# Nanobody variants against a MIP18 family-like protein

The target was a MIP18 family-like domain-containing protein from the TACK group.

Target sequence: MKNVEERVLAALKKVLDPELGVNVVDLGLLRGIEISEGPIIKIKMTLTTPGCPMGFFILGMAKKKVEEEVKEAKEVSVKLVLDPPWTPLDLTEEGRRILKERLNYDPVELYLKRYGPKKEG

Starting nanobody, numbered sequentially: EVQLVESGGGLVQPGRSLTLSCAASGFTISDYATGWYRQAPGKQRELVAAIYRDDTIYADSVKGRFTISRDNAKNSIYLQMNSLRPEDTALYYCAASKSALGLGSYWGQGTQVTVSS

Computed backbone of the complex, before any changes:
């Protein structure tokens, strides 16, 4: 049982955004992993943009990958959780680095300019 | 102008097959994660199948019966639906998304599939 959560996390790190090439953990999409007897695996995930068709694709890929990597699971489910909403501050350092390279701008820096504390200047 | 246009829906008997088609215009479908979603009366819209590059995803309820495919030359995706059941009755939508950031998200208007005796 103690290795199931580690294997779930490792599986989720293999689930990439199809365009950006950043895994869902580094995108800051993972909100929780709950494992109960069976094992029954419940994964809570969020999305950067609610209502996006890619969101349903990402949730499906996460479920598929965990099922493939944790074959003893009796049940795997992924629940969408939108509170609190995602912001670029949810990115890991690696996610931020990859997105900066792929987007040609730093999403954290842009977010902080718009919504962050102002500097006197 | 960007459009996704579904076709191929209709009324069929249980156990029969249908092929849905979705033609994209105004963008290159292979640059997007694309797929099929469905909504039955009184239910929330759900993923049926999606494709991006070499990866495909299927809802558990359709695995082994439905097959998604993409034809880049025709800028289209398809859903082969075999062994249809009454619970497959729904409005089927084609959709495309560029990234988890929501960039370039598009939906078609839907095509009705009704499975009934």
């Amino acid at each position: 049982m103690k290795n199931v959560e580690e294997r779930v996390l490792a599986a989720l790190k293999k689930v990439l955004d199809p365009e950006l090439g950043v895994n869902v953990v580094d995108l800051g999409l993972l909100r929780g992993i709950e494992i109960s007897e069976g094992p029954i695996i419940k994964i809570k995930m969020t999305l950067t943009t609610p209502g996006c068709p890619m969101g349903f694709f990402i949730l499906g890929m996460a479920k598929k990958k965990v099922e493939e990597e944790v074959k003893e699971a009796k049940e795997v489910s992924v629940k969408l959780v939108l509170d609190p909403p995602w912001t670029p501050l949810d990115l890991t350092e690696e996610g931020r680095r990859i997105l900066k390279e792929r987007l040609n701008y730093d999403p954290v820096e842009l977010y902080l300019k718009r919504y962050g504390p102002k500097k006197e200047g | 102008e960007v459009q996704l246009v579904e076709s191929g829906g209709g009324l069929v008997q249980p156990g029969r097959s249908l092929t849905l088609s979705c033609a994209a215009s105004g963008f290159t479908i292979s640059d997007y994660a694309t797929g099929w979603y469905r909504q039955a009366p009184g239910k929330q819209r759900e993923l049926v199948a999606a494709i991006y590059r070499d990866d495909t995803i299927y809802a558990d309820s359709v695995k082994g019966r439905f097959t998604i495919s993409r034809d880049n030359a025709k800028n289209s995706i398809y859903l082969q639906m075999n062994s249809l059941r009454p619970e497959d009755t729904a409005l089927y939508y084609c959709a495309a998304s560029k990234s988890a950031l929501g960039l370039g998200s598009y939906w078609g208007q839907g095509t009705q599939v009704t499975v009934s005796s």

All structures and binding outcomes were computed, and none were measured.

## 1. Ser105 to Trp

When it came to Ser105 to Trp in CDR3, predicted binding stayed about where it was. Serine had rested against target Pro53, and the indole also reached Thr49 and Cys52. In the binder's framework, Leu47 met target Phe56 and Trp107 hydrogen-bonded to the backbone of target Gly51. The added contacts brought no clear benefit, so the starting design remained the template.

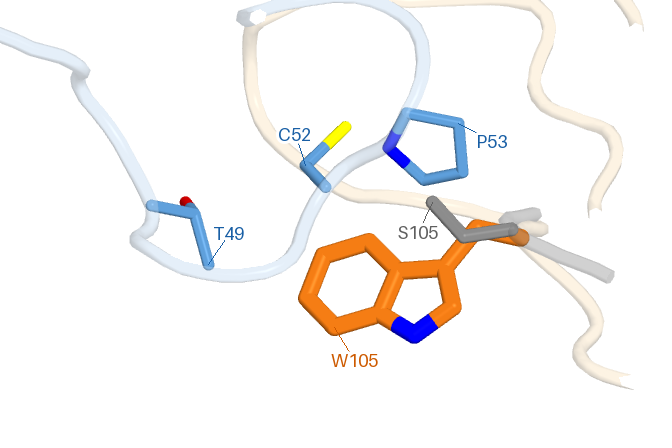
Ser105 to Trp, with the old side chain gray, the new one orange, and target Thr49, Cys52 and Pro53 blue. Throughout, dashed lines are the polar contacts of just the one model drawn; only those that persist from model to model count as bonds in the text.

## 2. Gly104 to Lys, Ser105 to His

Gly104 to Lys with Ser105 to His made the nanobody bind much as before in the prediction. Neither residue at CDR3 position 104 held a steady contact, and histidine simply took serine's place against target Pro53. The template was kept.

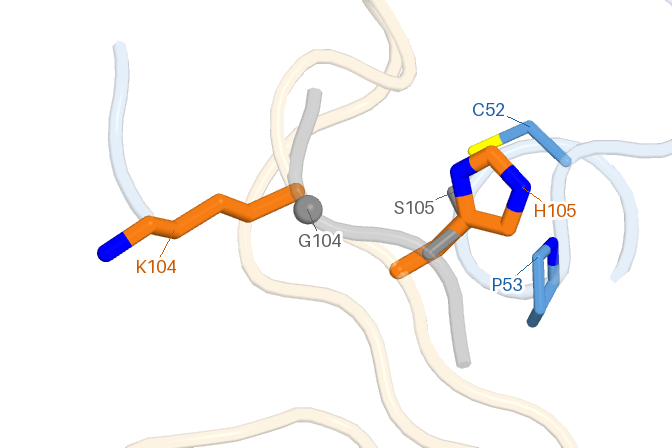
Gly104 to Lys and Ser105 to His, with target Cys52 and Pro53.

## 3. Ser97 to Tyr, Ser99 to Phe

The variant bearing Ser97 to Tyr and Ser99 to Phe was predicted to engage the target far less tightly than the template. In CDR3, Ser97 had touched target Pro53 and Met54, and Ser99 target Glu19 and Leu20. The variant could not be placed reliably and was dropped. One or both rings may have been too bulky.

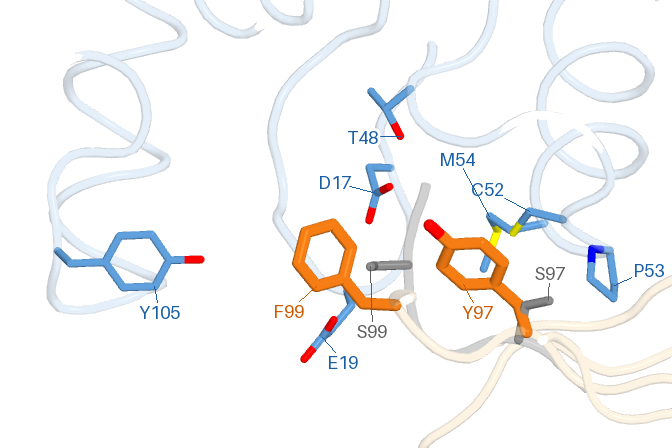
Ser97 to Tyr and Ser99 to Phe overlaid on the template's pose, with target Glu19, Pro53 and Met54.

## 4. Asp55 to Arg, Leu101 to Phe

Asp55 to Arg with Leu101 to Phe gave a predicted improvement. CDR2 position 55 moved from target Met61 to Phe57, although arginine brought positive charge near target Lys64. In CDR3, Phe101 kept target Leu20 and Thr48, lost a backbone hydrogen bond to Thr49, and reached hydrophobic Trp86, Leu99 and Leu103. Framework Leu47 also gained target Phe56.

Greater burial of nonpolar surface may have helped, but neither mutation was tested alone. Both entered the template.

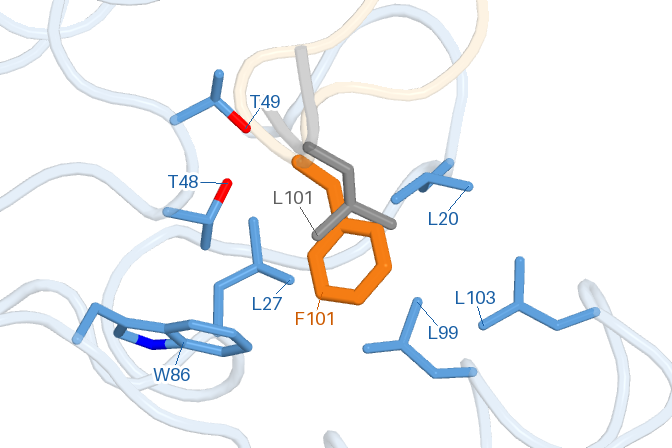
Leu101 to Phe, with target Leu20, Thr48, Trp86, Leu99 and Leu103.

## 5. Ser99 to Asn

With Ser99 to Asn, the computed affinity rose. In the template, this CDR3 serine had hydrogen-bonded to target Asp17 and touched Glu19. Asparagine bonded to target Glu19 instead and also lay against Leu20. Its longer amide plausibly fitted this acidic loop better. Binder Phe101 additionally reached target Pro107. Asn99 was carried forward.

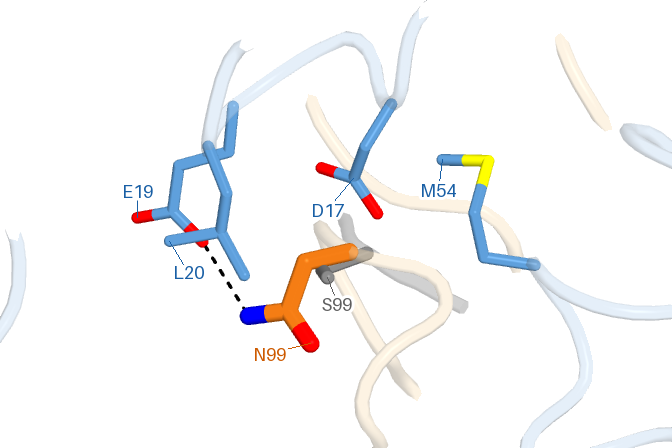
Ser99 to Asn, with target Asp17, Glu19, Leu20 and Met54.

## 6. Ile57 to Met

Ile57 to Met left the modelled interaction essentially alone. Both CDR2 side chains covered target Phe56 and Phe57, suggesting that this aromatic patch accepted either a branched or a flexible hydrophobic partner. The template kept isoleucine.

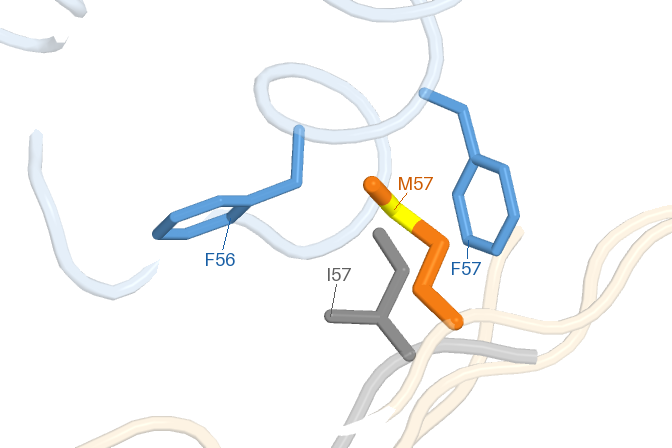
Ile57 to Met, with target Phe56 and Phe57.

## 7. Tyr52 to His, Ala100 to Pro

For Tyr52 to His with Ala100 to Pro, predicted binding got far worse, and no dependable pose emerged. Tyr52 in CDR2 had covered target Met54 and Phe57. Ala100 in CDR3 had touched target Ile58 and hydrogen-bonded through its backbone to Asp17 and Thr48. Proline lacks an amide hydrogen and restricts loop shape, so it may have broken that arrangement, though histidine could also have contributed. Neither was kept.

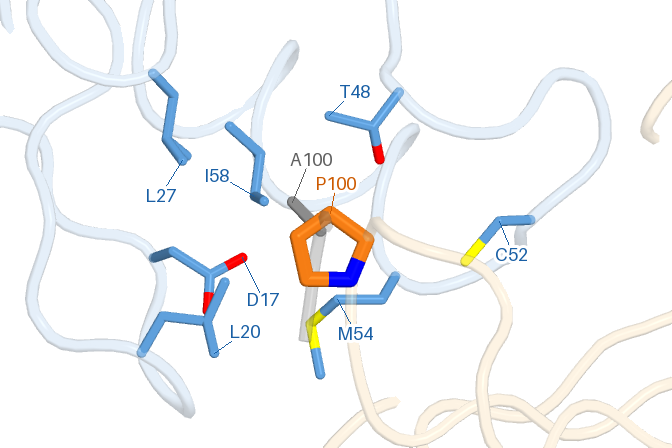
Ala100 to Pro, with target Asp17, Thr48 and Ile58.

## 8. Ile51 to Val, Asn99 to Val

Ile51 to Val with Asn99 to Val made the nanobody bind far worse in the model. CDR2 position 51 only grazed target Phe57 either way. Val99 still touched target Glu19 and Leu20 but lost the hydrogen bond, and binder Phe101 lost its backbone bond to target Thr48. A nonpolar branch beside the acidic loop was a plausible cause, although not isolated. The template stood.

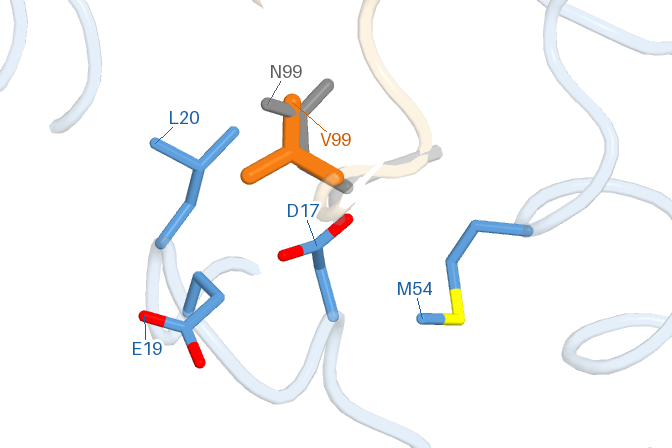
Asn99 to Val, with target Asp17, Glu19 and Leu20.

## 9. Ile57 to Leu, Asn99 to Arg

Ile57 to Leu with Asn99 to Arg produced a large predicted impairment. Binder Ile57 had covered target Phe56 and Phe57, and Asn99 had bonded to target Glu19, but the variant's placement was too uncertain to assign contacts. Arginine may have been too long despite its complementary charge, and leucine's share was unknown. Both were discarded.

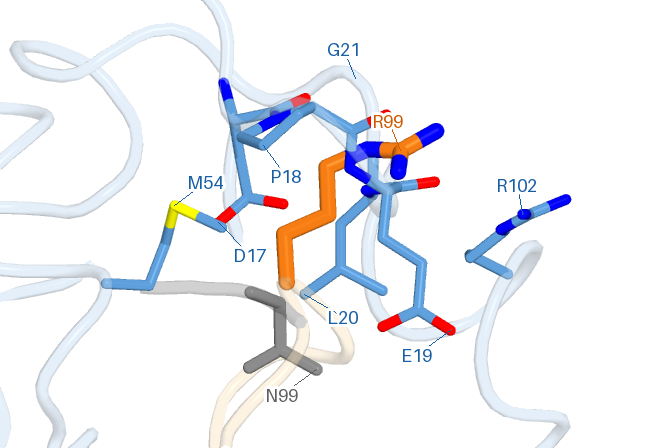
Asn99 to Arg overlaid on the template's pose, with target Asp17, Glu19, Leu20 and Arg102.

## 10. Thr34 to Ile

With Thr34 to Ile, the expected affinity stayed roughly level. Both CDR1 residues merely brushed target Pro53, so the extra hydrophobicity apparently had little to act on. The template was unchanged.

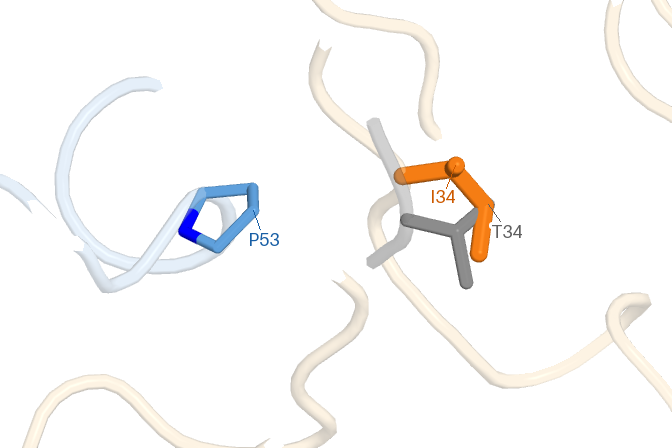
Thr34 to Ile, with target Pro53.

## 11. Tyr52 to Ala

Tyr52 to Ala greatly weakened the predicted interaction. Alanine still touched target Phe57 but no longer reached Met54. Elsewhere, binder Tyr37 lost its hydrogen bond to the backbone of target Pro50, while Ala100 and Phe101 lost target Ile58 and Pro107, respectively. This single mutation suggested that the CDR2 ring both covered hydrophobic surface and steadied the wider interface. Tyrosine stayed.

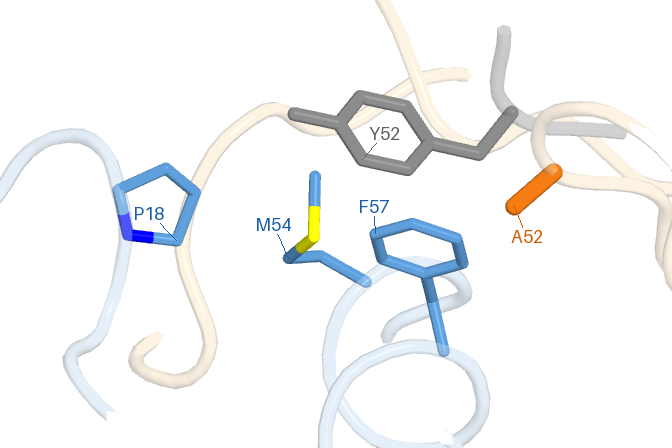
Tyr52 to Ala, with target Pro18, Met54 and Phe57.

## 12. Tyr52 to His, Asn99 to Ser

When it came to Tyr52 to His with Asn99 to Ser, computed binding got worse. Histidine preserved the contacts with target Met54 and Phe57. Serine moved the hydrogen bond from target Glu19 back to Asp17 and gave up Leu20. Undoing variant 5 probably explained at least part of the decline, and neither mutation was adopted.

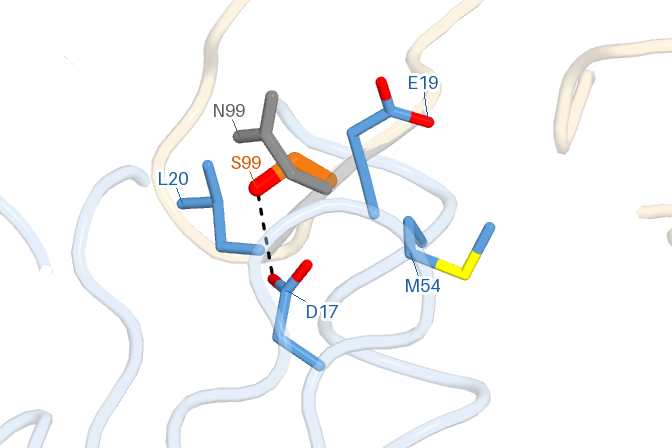
Asn99 to Ser, with target Asp17, Glu19 and Leu20.

## 13. Ala33 to Ser, Lys98 to Asn

The binder bearing Ala33 to Ser and Lys98 to Asn was modelled as engaging far less tightly than the template. In CDR1, Ser33 kept target Met54 and Phe57 but lost Pro53. In CDR3, Asn98 gained a hydrogen bond to target Glu19, which lysine had only touched.

The pose shifted, separating binder Ala95 from target Pro53 and breaking the bond from Ser97 to the backbone of target Met54. A hydroxyl against nonpolar surface, or the loss of positive charge near glutamate, could have been responsible. The variant was dropped.

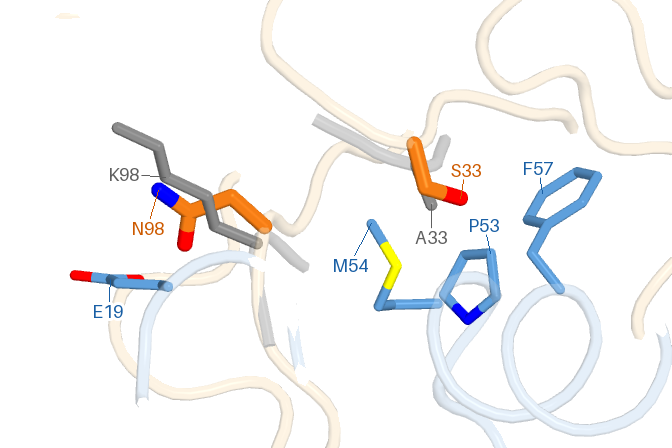
Ala33 to Ser and Lys98 to Asn, with target Glu19, Pro53, Met54 and Phe57.

## 14. Arg53 to Glu, Phe101 to Leu

Arg53 to Glu with Phe101 to Leu gave a large predicted improvement. CDR2 position 53 had no lasting contact before or after. The restored Leu101 kept target Leu20 and Trp86 and gained Leu27, while giving up Leu99, Pro107 and the backbone bond to Thr48. Binder Leu103 also met target Leu20.

These contacts did not clearly explain the size of the gain. Leucine may have fitted better here, or the charge reversal may have acted indirectly. Both mutations entered the template.

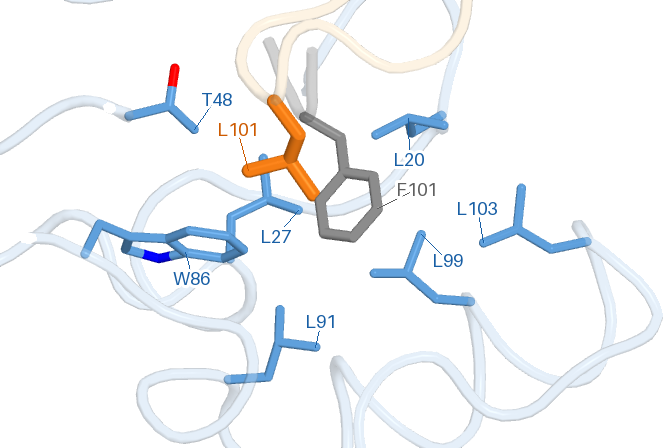
Phe101 to Leu, with target Leu20, Leu27, Trp86 and Leu99.

## 15. Tyr52 to Pro, Ala96 to Leu

With Tyr52 to Pro and Ala96 to Leu, predicted affinity fell sharply, and no reliable pose was found. Proline removed the aromatic ring that had covered target Met54 and Phe57, a loss already costly in variant 11. Ala96 in CDR3 had only skimmed target Pro53, and the effect of enlarging it could not be separated. The template was retained.

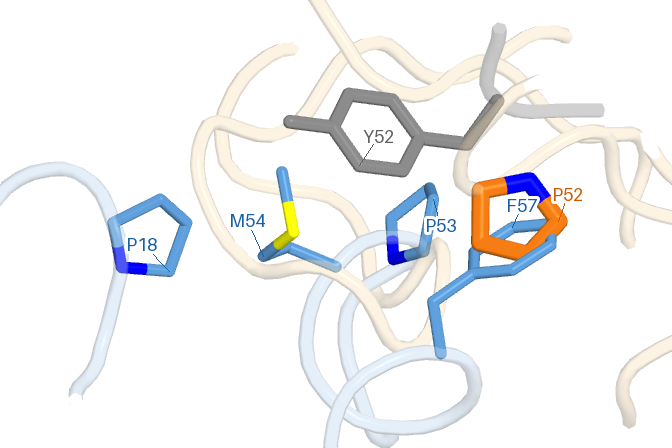
Tyr52 to Pro overlaid on the template's pose, with target Pro18, Met54 and Phe57.

## 16. Thr56 to Met, Ala100 to Ser

Thr56 to Met with Ala100 to Ser weakened the computed interaction. CDR2 position 56 remained at the fringe of target Phe57. Ser100 added a side-chain hydrogen bond to target Asp17 and a backbone bond to Thr48, but lost Ile58, while binder Leu101 lost target Leu27. The polar gains may not have repaid the lost packing. Neither mutation was kept.

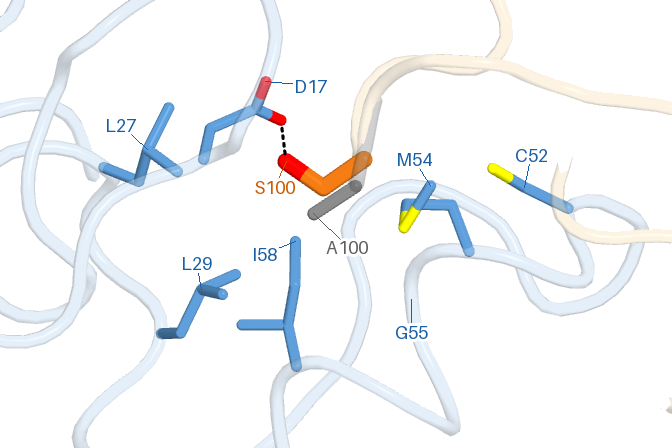
Ala100 to Ser, with target Asp17, Leu27 and Ile58.

## Final design and target preferences

Variant 14 was the best overall, with a confidently modelled interface and far better predicted binding than the start. Its net mutations were Arg53 to Glu, Asp55 to Arg and Ser99 to Asn.

Final sequence: EVQLVESGGGLVQPGRSLTLSCAASGFTISDYATGWYRQAPGKQRELVAAIYEDRTIYADSVKGRFTISRDNAKNSIYLQMNSLRPEDTALYYCAASKNALGLGSYWGQGTQVTVSS

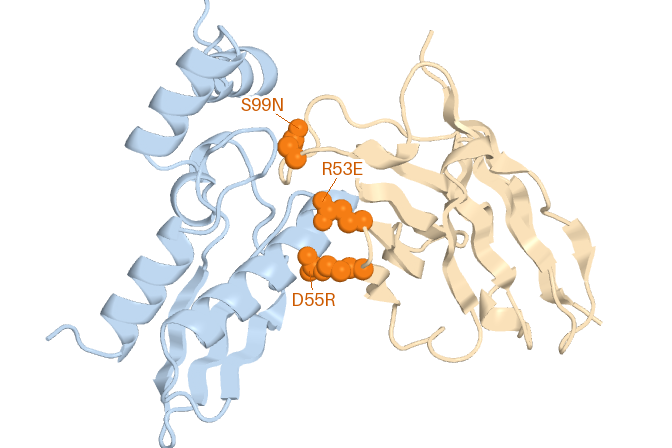
The final complex, with the target pale blue, the binder pale orange and side chains that differ from the start as orange spheres.

The predictions favored nonpolar cover over target Pro53, Met54, Phe56 and Phe57. The binder supplied it through aromatic Tyr52 and Tyr37, small Ala33, Ala50 and Ala95, Leu47, and isoleucine or methionine at 57. At the target's Asp17 and Glu19 loop, they favored a compact hydrogen-bonding amide at binder position 99, beside small Ala100. Hydrophobic Leu101 met target Leu20, Leu27 and Trp86, although it, Glu53 and Arg55 were each favored only in paired mutations.

The predictions argued most directly against removing the aromatic ring at binder position 52. Paired mutations also cautioned against bulk at 97, large or nonpolar residues at 99, proline or serine at 100, and serine at 33 with asparagine at 98. The changes tried at 34, 104 and 105 made little difference, and extra contacts alone did not ensure better predicted binding.